Engineer: The target is an Fe-S metabolism associated domain-containing protein, and the site is an acidic, largely helical surface.

Target sequence: MISEALQDIIQELAEIEDRMERFEFIFDLADDVPELPLEAWSDDNRVKGCQSQAHLEVSLENNRVLLRGGADARLVQGLMGLLALGMHDQPLAVARAMTVDHIKEAGVLNSLTPSRSNGVRTMFDMITQRLEAMSDGE

Starting nanobody: EVQLVESGGGLVQAGGSLRLSCAASGSDVRRLLTRWYRQAPGKQRELVASILSTGYTNYVDSVKGRFTISRDNAENTLYLQMNSLKPEDTAVYYCWDLVVRNNYGHYWGQGTQVTVSS

How do they meet?

Analyst: All structures and binding outcomes here are computed predictions, not measurements. Numbering runs sequentially along each chain, without an antibody scheme. In the binder's CDR1, Arg30 forms salt bridges with target Asp28 and Asp32, and Arg35 with target Asp8 and Glu12. Binder Leu32, Leu33, Leu52 and Leu98 cover a patch around target Ile9 and Phe25.

Engineer: Does the candidate with R30P and R35I bind more tightly than the start?

Analyst: No, predicted binding is far weaker, so the start remains the incumbent. Neither proline nor isoleucine can reproduce the arginines' salt bridges, which plausibly explains why no reliable pose emerges.

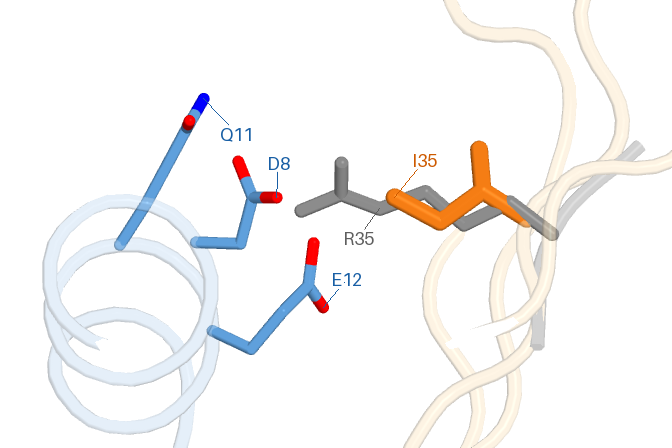
R35I is shown with the old side chain gray, the new one orange, and target Asp8, Gln11 and Glu12 blue. Only one of the repeated predictions is pictured each time, with dashes for its possible hydrogen bonds; only those that persist from model to model count as bonds in the text.

Engineer: Would V29F with Y56H tighten or loosen the grip?

Analyst: Tighten it, in the prediction, and both replacements carry forward. In CDR2, His56 keeps the tyrosine's packing against target Ile16 and Glu21 and adds a hydrogen bond to Glu21. Binder position 29 makes no stable contact either way, while CDR3 gains packing against target Asp32 and Ala84. The hydrogen bond may help, but so may an indirect effect of Phe29.

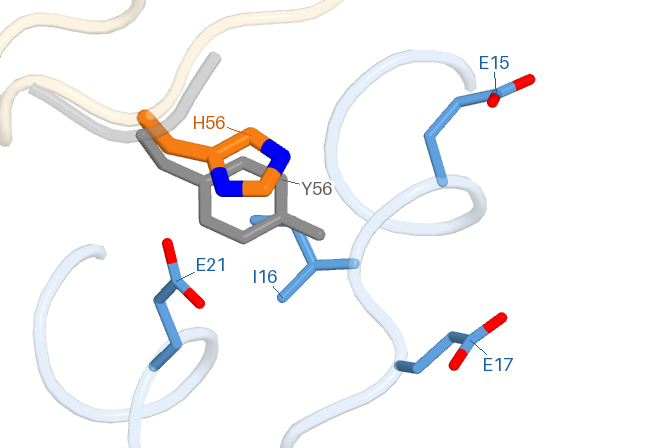
Y56H appears beside target Ile16 and Glu21.

Engineer: How does predicted affinity change with L33Y and Y104L?

Analyst: It falls sharply, with no dependable pose. In the incumbent, Leu33 rests against target Asp8, Ile9 and Glu12, where tyrosine may be too large. Binder Tyr104 lies against target Ala84, Leu85 and His88 and hydrogen-bonds to the Asp32 backbone, which a leucine side chain cannot do.

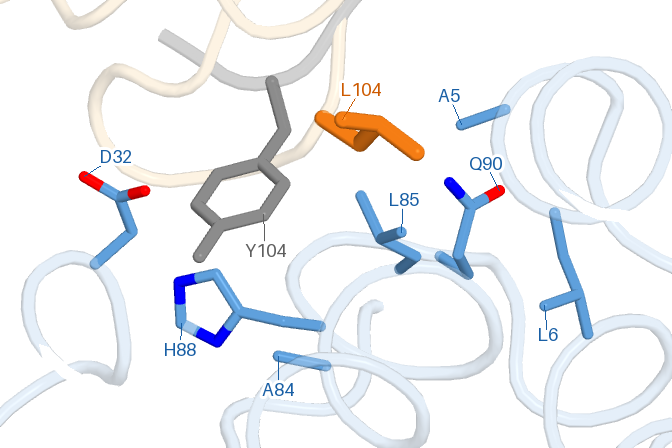
Y104L is laid onto the earlier pose, near target Asp32, Ala84, Leu85 and His88.

Engineer: Should I prioritize R30V with H56Y?

Analyst: No, expected binding drops steeply. Binder Val30 only grazes target Asp32, giving up arginine's salt bridges and its hydrogen bond to the Asp28 backbone. Restoring Tyr56 preserves packing but removes the hydrogen bond to target Glu21. Both polar losses may contribute.

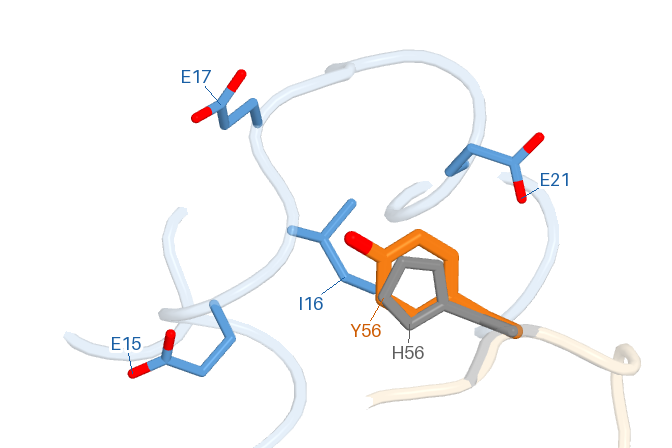
H56Y is drawn with target Ile16 and Glu21.

Engineer: Does R30T with R35S bind more tightly than the incumbent?

Analyst: No, modelled binding is much weaker, and the pose is uncertain. These small polar residues lack arginine's reach and charge, suggesting that polarity alone does not satisfy the target's carboxylates.

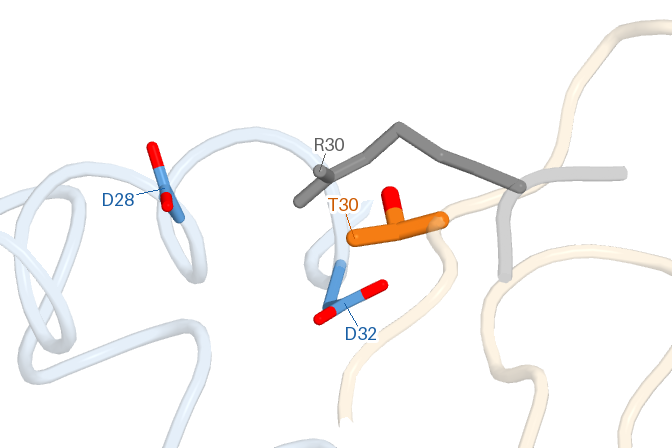
R30T is shown near target Asp28 and Asp32.

Engineer: Would L33Y with R35N tighten or loosen the grip?

Analyst: Loosen it greatly, by prediction. Without a trustworthy pose, I can only infer that asparagine forfeits the charge pairing with target Asp8 and Glu12, while tyrosine may crowd the same helix.

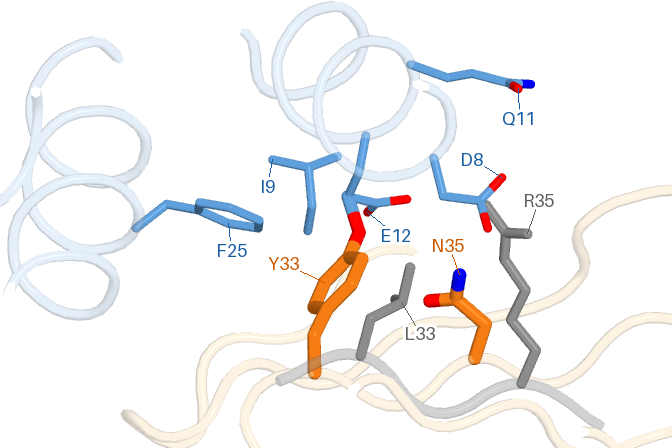
L33Y and R35N appear with target Asp8, Ile9, Glu12 and Phe25.

Engineer: Describe the change in predicted affinity from R30H, W96E, L98H and V100P.

Analyst: It falls a long way. Binder His30 hydrogen-bonds to target Asp32 but makes no salt bridges. In CDR3, Glu96 loses tryptophan's packing against target Asp8, His98 leaves target Ala5 and Ile9 to hydrogen-bond with Asp8, and Pro100 meets target Leu85 instead of Asp32. The new contacts apparently cannot repay the lost charge pairing and nonpolar cover.

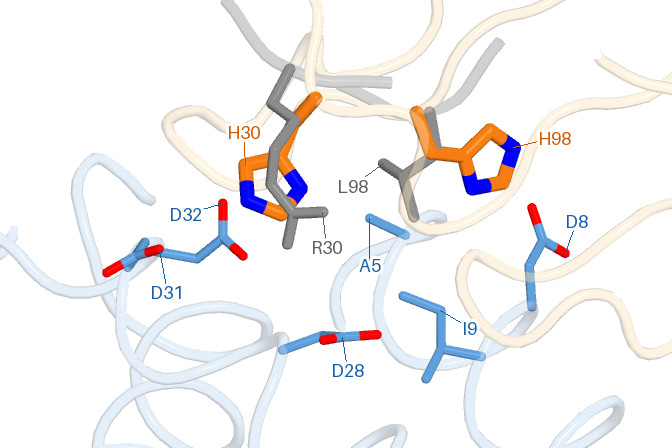
L98H and R30H are shown with target Ala5, Asp8, Ile9, Asp28 and Asp32.

Engineer: Is N58R with H106E worth prioritizing?

Analyst: No, computed binding is far poorer, with no settled pose. Binder Asn58 only brushes target Glu12 and Glu15, whereas His106 hydrogen-bonds to target Glu4 and Asp8. A glutamate facing those acids could be repelled, though this pair does not separate the two effects.

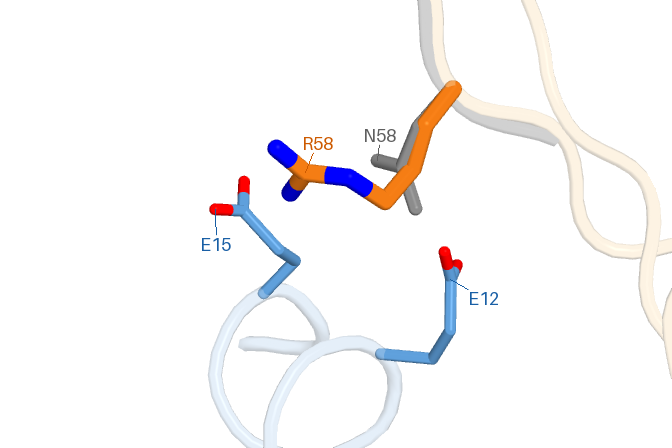
N58R is laid onto the earlier pose beside target Glu12 and Glu15.

Engineer: Does the candidate with L32F and Y104N bind more tightly?

Analyst: No, it is predicted to bind far more weakly and cannot be placed reliably. Binder Leu32 sits among the target's nonpolar residues around Leu29, where a rigid ring might fit poorly. Asn104 offers little to replace tyrosine's broad contact with target Ala84, Leu85 and His88.

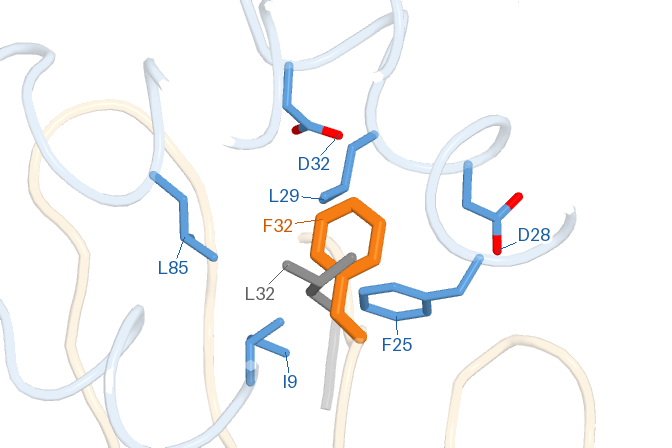
L32F appears among target Ile9, Phe25, Leu29 and Leu85.

Engineer: Would N102G with N103S tighten or loosen the grip?

Analyst: Tighten it, as modelled, making this the incumbent. Neither CDR3 asparagine holds a steady contact, but Ser103 packs against and hydrogen-bonds to target Asp89, while Gly102 skims target His88. Glycine's flexibility may help the serine reach. The gain comes despite binder Arg101 losing its salt bridge to target Asp32.

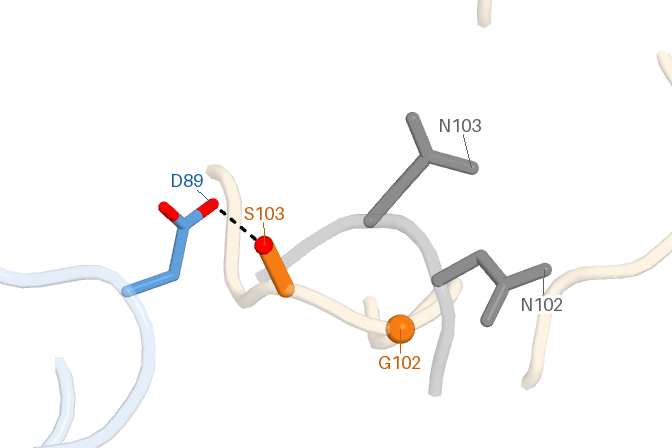
N103S and N102G are drawn with target Asp89.

Engineer: What happens to predicted affinity with L33Y and Y104R?

Analyst: It drops heavily, and the binder adopts a different pose. Tyr33 meets target Leu29 and Asp32 instead of Asp8, Ile9 and Glu12. Arg104 trades packing against target Ala5 and Leu85 for a salt bridge with Glu21, which seems poor compensation for the original arrangement.

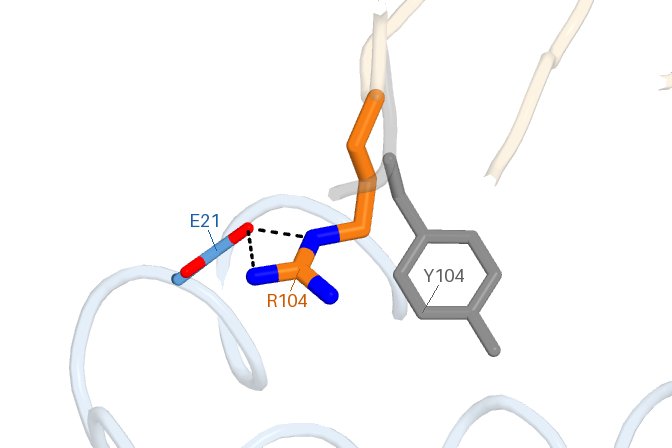
Y104R is shown near target Glu21, with the old binder laid onto the new pose.

Engineer: Should I prioritize R31V, T34S, N58R and G105Y together?

Analyst: Yes, predicted binding rises, and all four carry forward. Where asparagine hardly reaches the target, Arg58 forms a salt bridge with its Glu12 and packs against Glu15. The other three positions make no steady contact before or after, though they could act indirectly, and binder Leu32 loses target Ile9 and Phe25. Since Arg58 is accommodated here, suspicion for the earlier loss leans toward H106E.

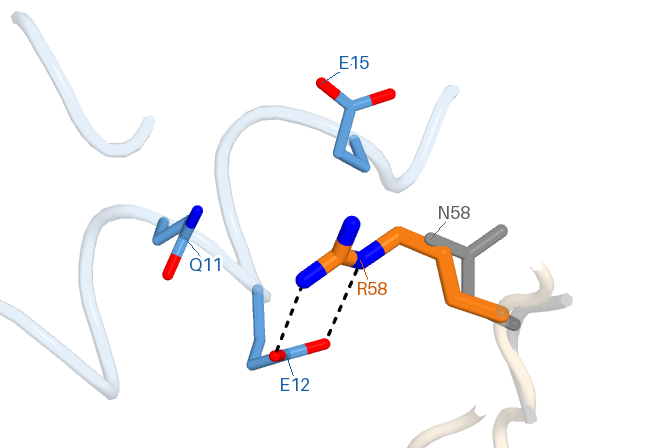
N58R appears beside target Gln11, Glu12 and Glu15.

Engineer: Does L33F with R35G bind more tightly than this incumbent?

Analyst: No, computed binding is weaker. Binder Phe33 retains leucine's partners, but Gly35 loses the salt bridges to target Asp8 and Glu12 and a hydrogen bond to Gln11. Binder Trp96 also leaves target Asp8. Arg58, now packing against target Glu12 too, may cushion the loss.

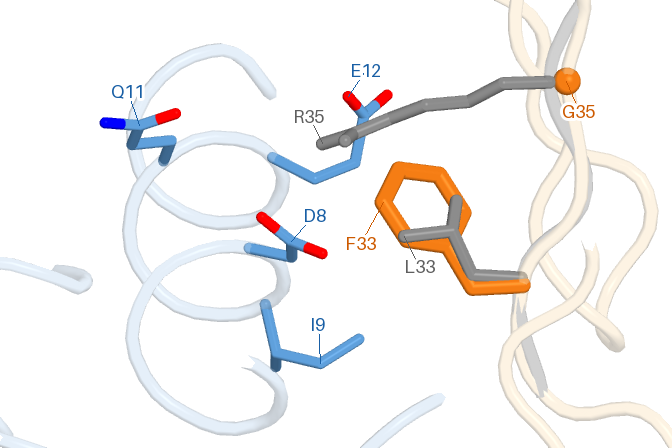
L33F and R35G are shown with target Asp8, Ile9, Gln11 and Glu12.

Engineer: Would L52F with R58F tighten or loosen the grip?

Analyst: Loosen it severely, according to the prediction. In CDR2, Phe52 adds target Leu13 and Ile16 to leucine's contacts with Glu12 and Phe25. However, Phe58 loses the salt bridge to target Glu12, and binder Arg35 loses its bond to target Gln11. Wider packing apparently does not offset those losses, or the added bulk itself strains the fit.

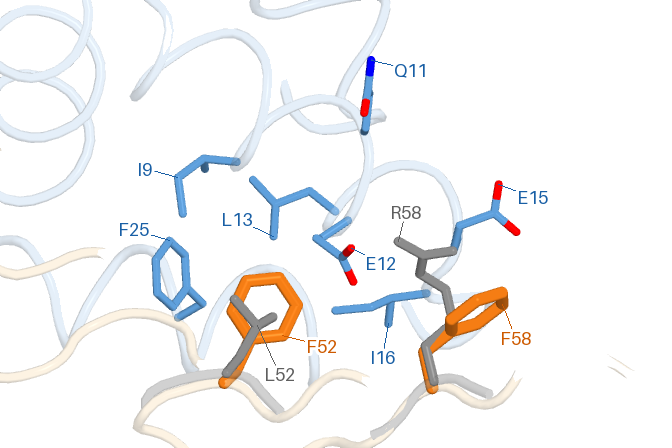
L52F and R58F appear with target Glu12, Leu13, Glu15, Ile16 and Phe25.

Engineer: Describe the change in predicted affinity from L32F and R58M.

Analyst: It falls. Binder Phe32 touches target Phe25, Asp28 and Asp32 as well as Leu29, but Met58 scarcely reaches target Glu12. Methionine is long and flexible yet neutral, which suggests that charge matters at this position, although the ring may also carry a cost.

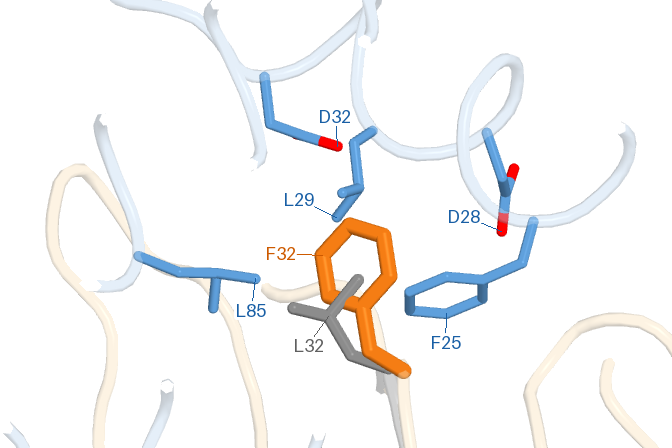
L32F is drawn with target Phe25, Asp28, Leu29 and Asp32.

Engineer: Should L33H with R35K be a priority?

Analyst: No, expected binding falls markedly, and the pose shifts. Binder His33 keeps only target Glu12, losing Asp8 and Ile9. Lys35 pairs with target Asp8 but lets go of Glu12 and Gln11. Arginine's broad guanidinium group can probably span partners that lysine's single amine cannot.

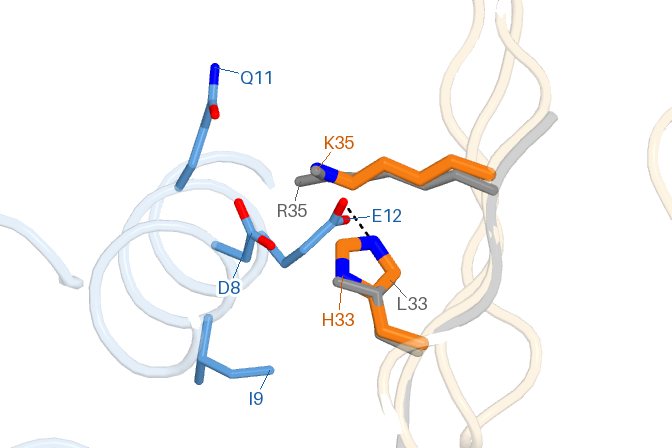
R35K and L33H appear beside target Asp8, Ile9, Gln11 and Glu12.

Engineer: Does the candidate with L98P, V100N, G102L and Y104H bind more tightly?

Analyst: No, predicted binding is far weaker, with no credible pose to explain it. The replacements alter CDR3 residues that cover target Ala5, Ile9, Asp32, Ala84 and Leu85. Adding proline and removing glycine could also distort the loop.

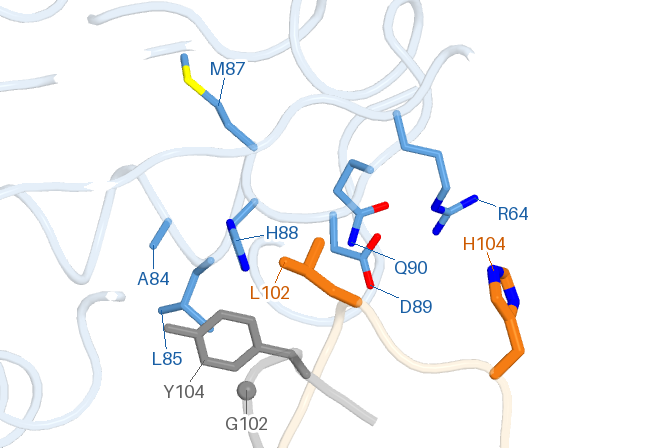
Y104H and G102L are laid onto the earlier pose near target Ala84, Leu85, His88 and Asp89.

Engineer: Which design is best overall?

Analyst: The one carrying V29F, R31V, T34S, Y56H, N58R, N102G, N103S and G105Y. Its predicted binding is far better than the start's, and its interface is modelled with confidence.

Final sequence: EVQLVESGGGLVQAGGSLRLSCAASGSDFRVLLSRWYRQAPGKQRELVASILSTGHTRYVDSVKGRFTISRDNAENTLYLQMNSLKPEDTAVYYCWDLVVRGSYYHYWGQGTQVTVSS

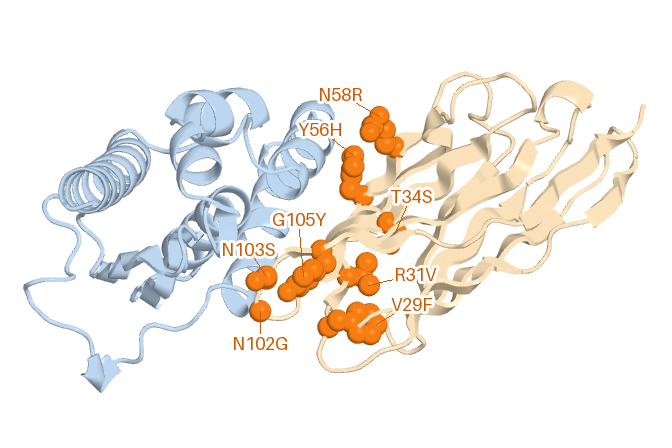
The final complex shows the target in pale blue and the binder in pale orange, with side chains that differ from the start as orange spheres.

Engineer: What does this target want from a binder?

Analyst: The predictions favor arginines facing its acids: binder Arg30 at target Asp28 and Asp32, Arg35 at Asp8 and Glu12, and Arg58 at Glu12. They favor leucines at binder positions 32, 33, 52 and 98 for packing, and Tyr104 over target Ala84 and Leu85. Compact hydrogen-bonding residues complete the interface, with binder Ser50, Ser53, His56, Ser103 and His106 meeting target Glu12, Asp28, Glu21, Asp89 and Glu4, respectively.

Because the replacements come in groups, each preference is an inference. Still, the predictions argue against removing those arginines, bringing acids near target Glu4 and Asp8, swapping the leucines for rings, or giving up Tyr104.